# Nanobody design against a cupin type-2 domain-containing protein

The target is a cupin type-2 domain-containing protein from Burkholderiales.

Target sequence: MNVTRSHEGQTVQVLGDRVTIKLPSDQSTHGLSIVTVHVPPGSGTPCVTHAQEEEVYFVLEGELLMHTPTERHHLQAGDMVHLPPLTPHGYRNPGEQPACFLAWTVGGPMDRFFVKMAESVHELPRDLDRMQAVMAEHGVECVS

Starting nanobody, numbered sequentially along the chain: EVQLVESGGGLVQAGGSLRLSCVASGIELSHGYTAWYRQPPGNERDWVATIYNGRKNYADSVKGRFTVSRDNAKNTLYLQMNSLEPEDTATYYCWDFLEQIWGQGTLVTVSS

All structures here are predictions, and every effect on binding is computed by scoring their interfaces rather than measured.

1. S30K+F97M ranks lower than the starting design. The substitutions add a positive charge to the binder's CDR1 and replace an aromatic ring in CDR3 with a flexible side chain. Neither design is placed reliably on the target, so contacts cannot explain the drop.

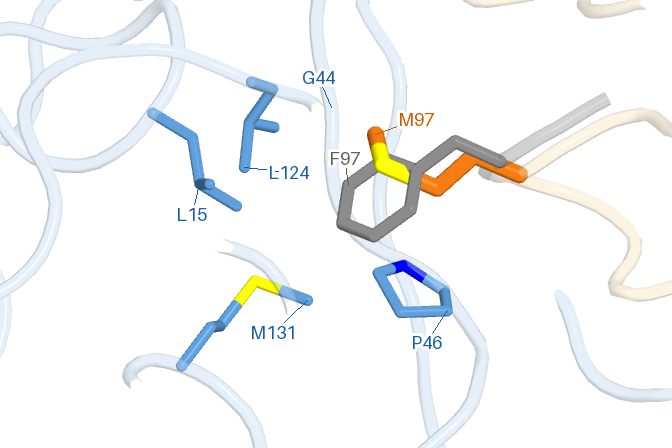
F97M with target L15, G44, P46, L124 and M131; close-ups show the old side chain in gray, the new one in orange and target residues in blue. Dashes in these pictures mark polar contacts in a single prediction; some don't hold up in repeat predictions, and the text doesn't count them.

2. N57K+D96R is inferior to the starting design by the score. Both substitutions make the binder more positive, one in CDR2 and the other by reversing a charge in CDR3. The binding position remains uncertain, and their effects cannot be separated.

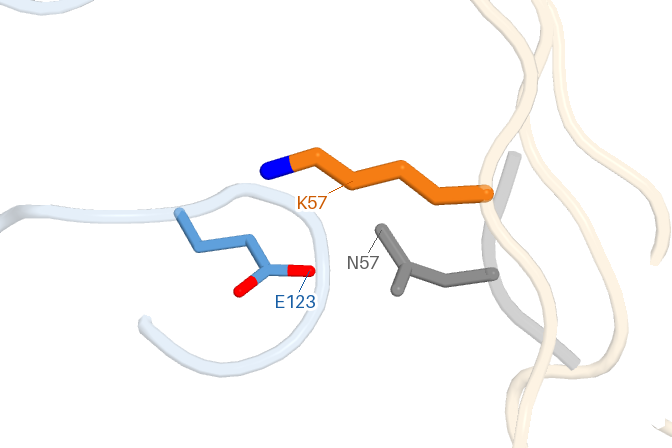
N57K with target E123.

3. T50V leaves the ranking about the same. Valine keeps the branched shape of this CDR2 threonine but lacks its hydroxyl. There is still no dependable model of the complex, and the starting design remains the best design so far.

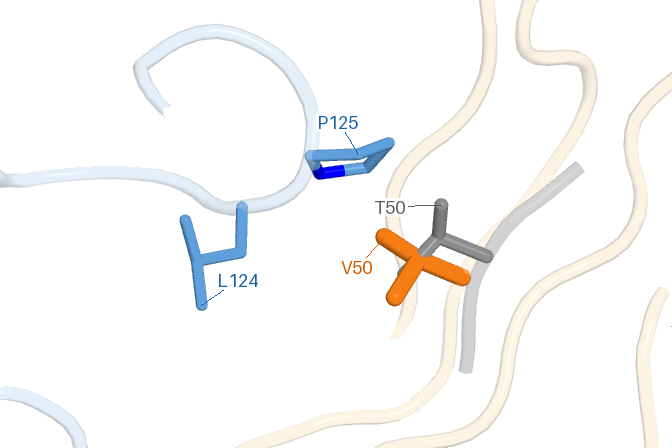
T50V with target L124 and P125.

4. With Y33R+Y52F, the modelled interface improves. The binder now takes up a defined position: R33 in CDR1 lies against target L124, and F52 in CDR2 rests on target G16 and S43. A ring without a hydroxyl may sit more easily against these small residues, while arginine's long aliphatic stem can cover a leucine. Neither substitution can be credited alone, and both are carried forward.

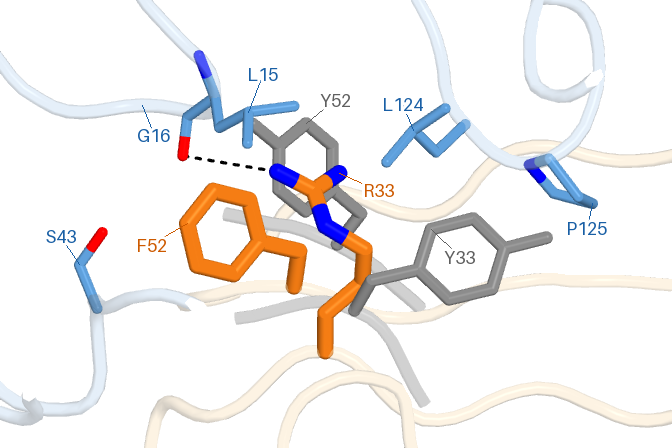
Y33R+Y52F with target L15, G16, S43, L124 and P125.

5. G32Y ranks far lower than the best design so far. The CDR1 glycine only grazes target G42, yet with tyrosine there the binder can no longer be placed with confidence. There may be no room for a ring, or the loop may need a backbone shape that glycine adopts most readily.

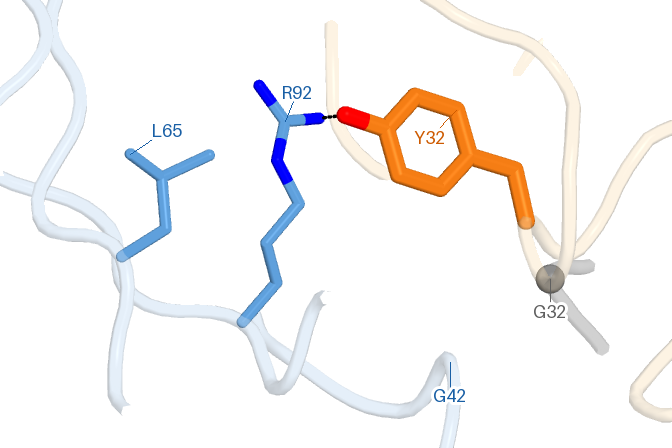
G32Y with target G42, L65 and R92.

6. R55H+L98G makes little difference by the score and is not kept. In CDR2, R55 forms a salt bridge with target E123, whereas histidine finds no consistent partner. In CDR3, L98 lies against target G44, T45 and R92, whereas glycine only brushes T45, P46, C47, H67 and R92. The contacts do not explain why these losses cost so little; the two substitutions might offset each other.

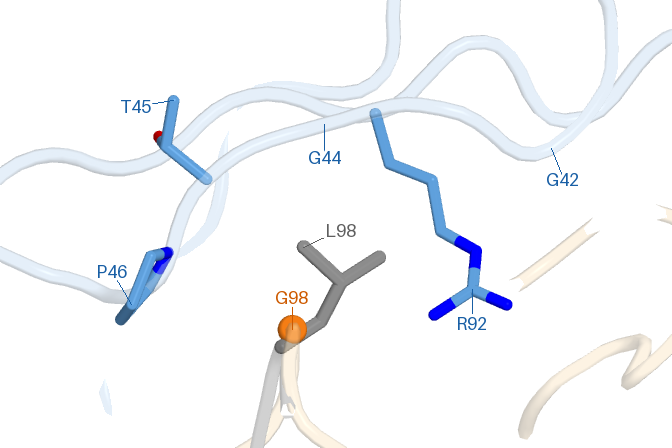
L98G with target G42, G44, T45, P46 and R92.

7. With F52L, the modelled interface deteriorates sharply. The phenylalanine covers target G16 and S43, but the leucine variant has no reliable docking position. Since leucine is also hydrophobic, this patch probably calls for the broad, flat face of a ring, which can lie close to the backbone at a glycine.

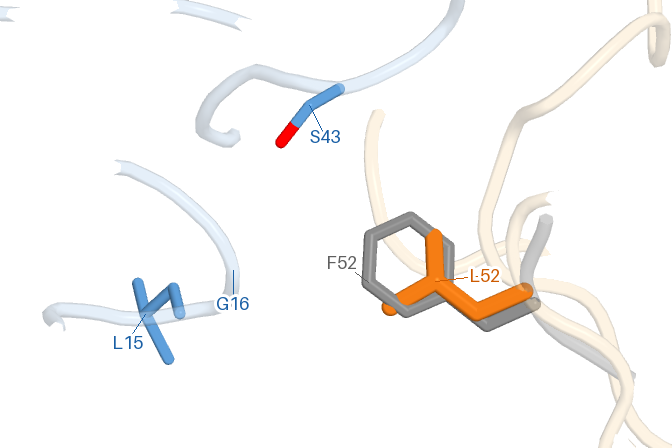
F52L with target L15, G16 and S43.

8. F97Y ranks about level with the best design so far. The CDR3 phenylalanine sits among target L15, P46, L124 and M131, all nonpolar. Tyrosine keeps only the contacts with P46 and L124, which suggests that a ring against these residues does much of the work. The hydroxyl brings no advantage, and F97 stays.

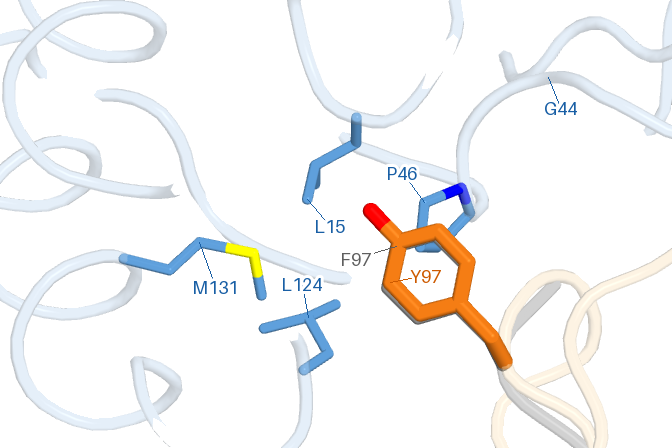
F97Y with target L15, G44, P46, L124 and M131.

9. S30A leaves the modelled interface about as good as before. The CDR1 serine makes only glancing contact with target G42, while the alanine variant forms a hydrogen bond from its backbone to target R92. The serine hydroxyl appears dispensable, but the new bond yields no net gain and the substitution is not kept.

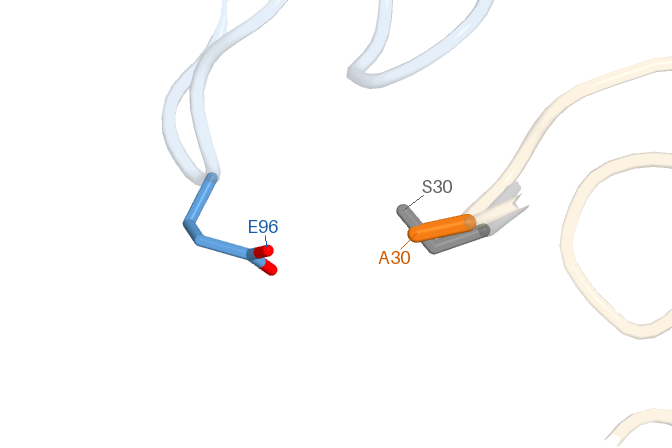
S30A with target E96.

10. T50A+N53T ranks about the same and is not carried forward. In CDR2, T50 lightly touches target L124 and P125, whereas alanine settles against P125. N53 skims target P40 and P41, whereas threonine makes no lasting contact. Nearby, binder F52 takes over from R33 against target L124, and R33 gains hydrogen bonds to target S43 and the backbone of G44. These gains and losses seem to balance.

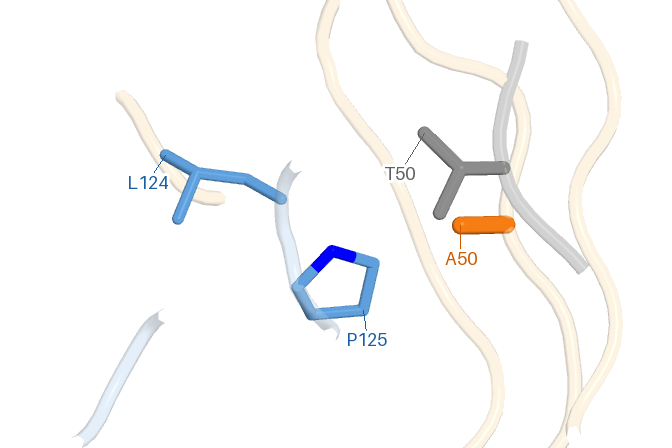
T50A with target L124 and P125.

11. E99Q+Q100L is inferior by the score. In CDR3, E99 forms a salt bridge with target R72, but the neutral glutamine merely brushes target H67. Leucine at binder position 100 keeps the contact with target P46 and adds C142. The lost charge pair plausibly outweighs the extra nonpolar contact, although neither substitution is tested alone.

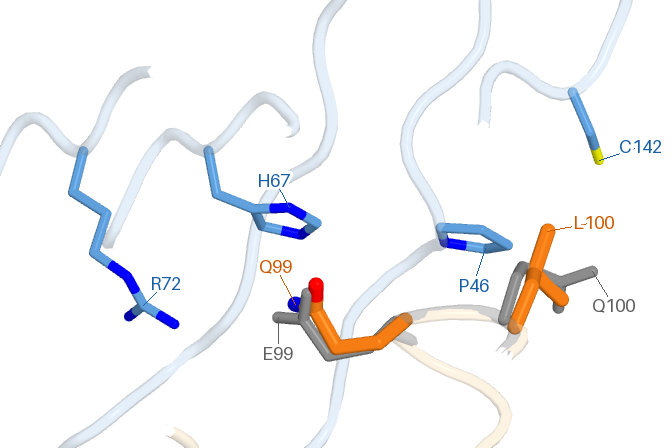
E99Q+Q100L with target P46, H67, R72 and C142.

12. N57F ranks far lower. The CDR2 asparagine makes a hydrogen bond to target E123, and with phenylalanine the prediction no longer settles on a binding position. A bulky nonpolar ring cannot replace that bond and is probably a poor neighbor for the carboxylate.

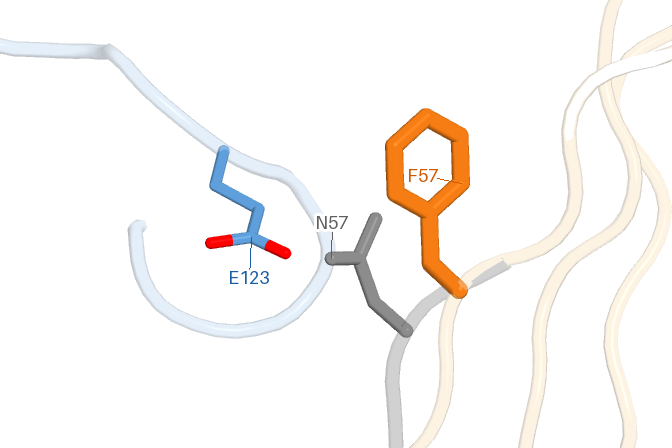
N57F with target E123.

13. With T50I, the modelled interface deteriorates. Isoleucine presses against target P125, where threonine only skims L124 and P125. Alanine also contacts that proline in step 10 without a net penalty, and valine is neutral in the starting design, so the cost may come from isoleucine's extra bulk.

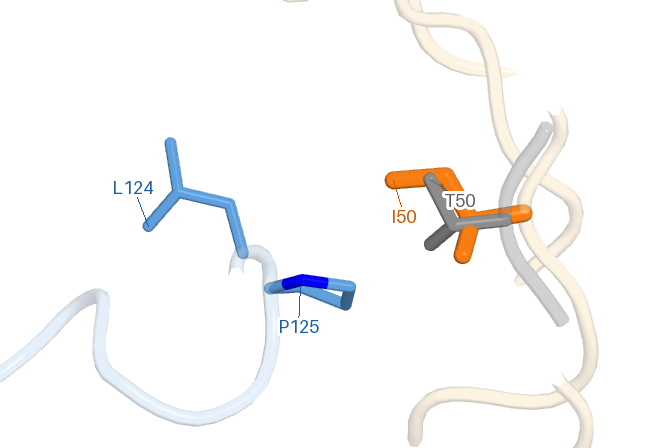
T50I with target L124 and P125.

14. L98V ranks far higher, and the variant becomes the best design so far. Valine retains the leucine's contacts with target G44, T45 and R92 and adds H67. Binder D96 also gains a salt bridge with target R92. The shorter, beta-branched side chain may let CDR3 seat more closely and bring those charges together. Glycine, tried alongside R55H in step 6, gives no such improvement, perhaps because it leaves nothing to fill the space.

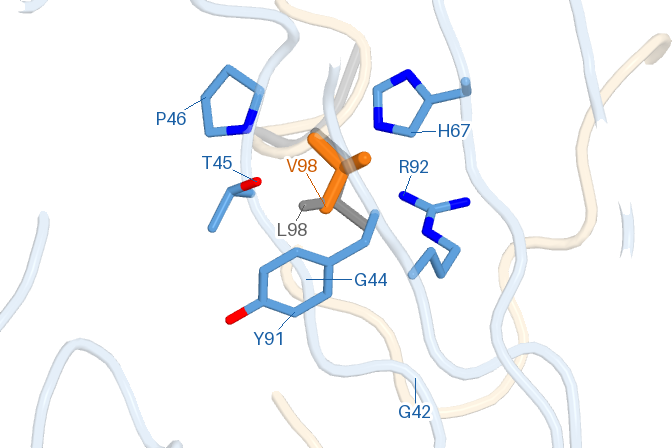
L98V with target G42, G44, T45, P46, H67, Y91 and R92.

15. S30E is far inferior by the score. The serine now lightly touches target G42 and E96, and glutamate puts a negative charge close to that of E96. Repulsion is the likely cause, since simply removing the hydroxyl in step 9 is tolerated.

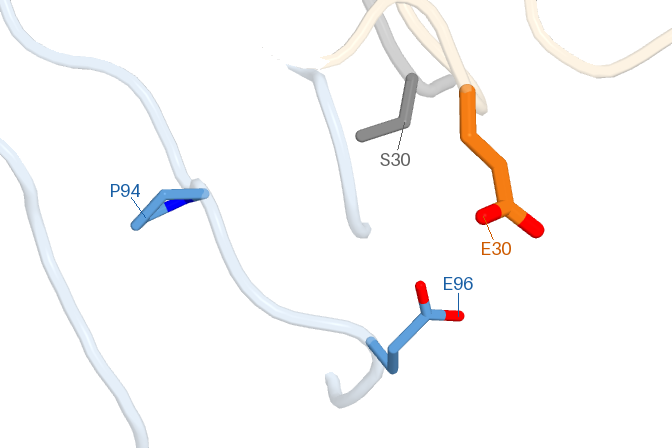
S30E with target P94 and E96.

16. H31D ranks lower. The CDR1 histidine rests on target P41 and makes a hydrogen bond to target E96, while aspartate has only marginal contact with P41 and G42. It lacks both a ring to lay against the proline and a side-chain donor for the glutamate, which probably accounts for the drop.

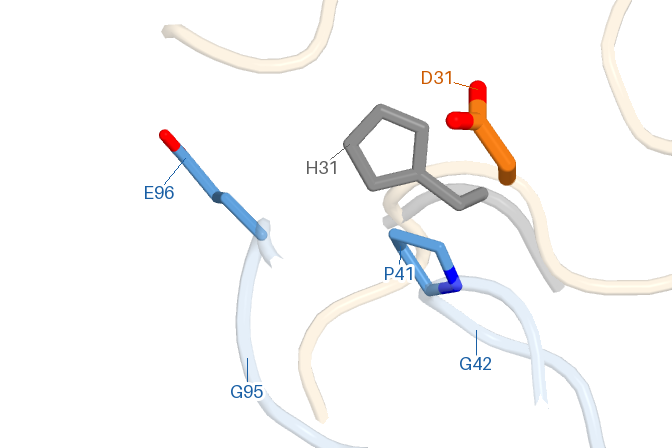
H31D with target P41, G42, G95 and E96.

17. N53Q is superior by the score and is carried forward. The CDR2 asparagine only just reaches target P40 and P41, whereas glutamine forms a hydrogen bond to the backbone of P41. The amide group is the same, so the extra methylene likely supplies the reach that asparagine, and threonine in step 10, lack.

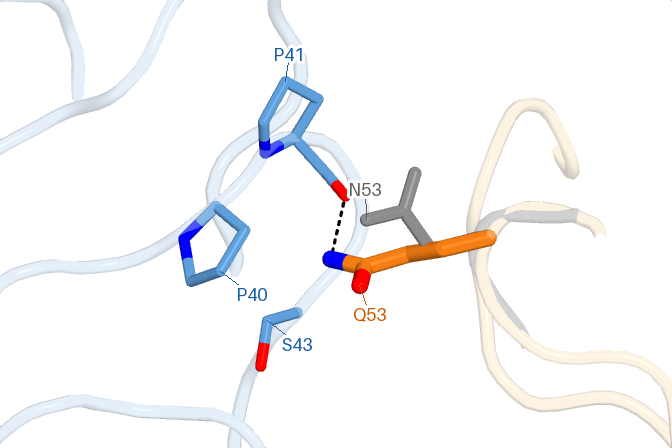
N53Q with target P40, P41 and S43.

18. With F97G, the modelled interface deteriorates severely. The ring that contacts target L15, P46, L124 and M131 is gone, and the binder's placement becomes uncertain. Glycine probably leaves this nonpolar patch uncovered and may also loosen CDR3. The tolerance of tyrosine in step 8 fits a need for a large ring here.

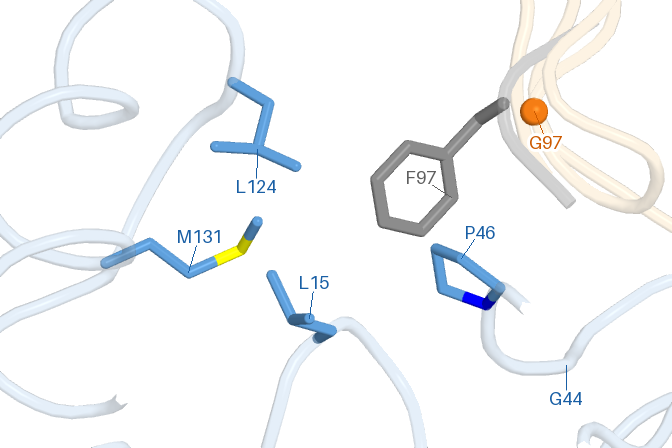
F97G, with the variant laid onto the earlier design's pose, beside target L15, G44, P46, L124 and M131.

The best design overall is the one from step 17, carrying Y33R+Y52F+N53Q+L98V. It ranks far higher than the starting design, and its interface is predicted with confidence.

Final sequence: EVQLVESGGGLVQAGGSLRLSCVASGIELSHGRTAWYRQPPGNERDWVATIFQGRKNYADSVKGRFTVSRDNAKNTLYLQMNSLEPEDTATYYCWDFVEQIWGQGTLVTVSS

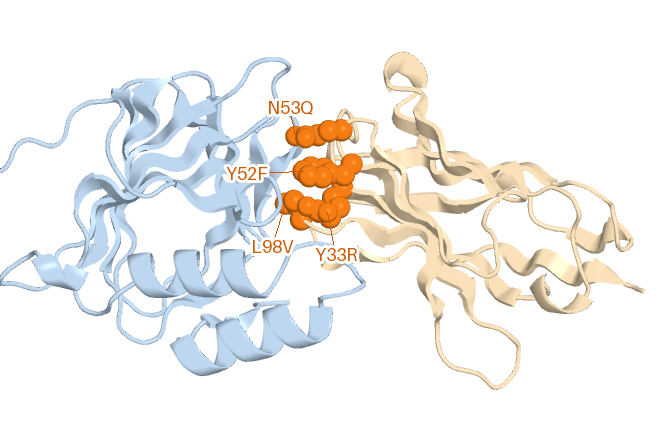
The whole final complex, with the target in pale blue, the binder in pale orange and the side chains that differ from the start as orange spheres.

Against this target, the predictions favor two aromatic anchors. Binder position 52 suits phenylalanine over target G16 and S43. Position 97 suits phenylalanine against target L15, P46, L124 and M131, with tyrosine tolerated. Next to it, a compact valine at 98 covers target G44, T45, H67 and R92, and comes with a salt bridge from binder D96 to R92.

Around these anchors, the predictions favor polar side chains of matching charge and reach. Binder H31 and N57 form hydrogen bonds to target E96 and E123 respectively, binder Q53 reaches the backbone of target P41, and binder E99 pairs with target R72. Binder R55 also pairs with target E123, though it may be replaceable. In the final model, binder R33 bonds to the backbone of target L15, while binder Q100 and framework W47 rest on target P46 and P125 respectively; their individual contributions are untested.

The predictions disfavor acidic side chains at binder positions 30 and 31, near target E96, as well as bulky replacements for G32, T50 or N57 and loss of the ring at 52 or 97.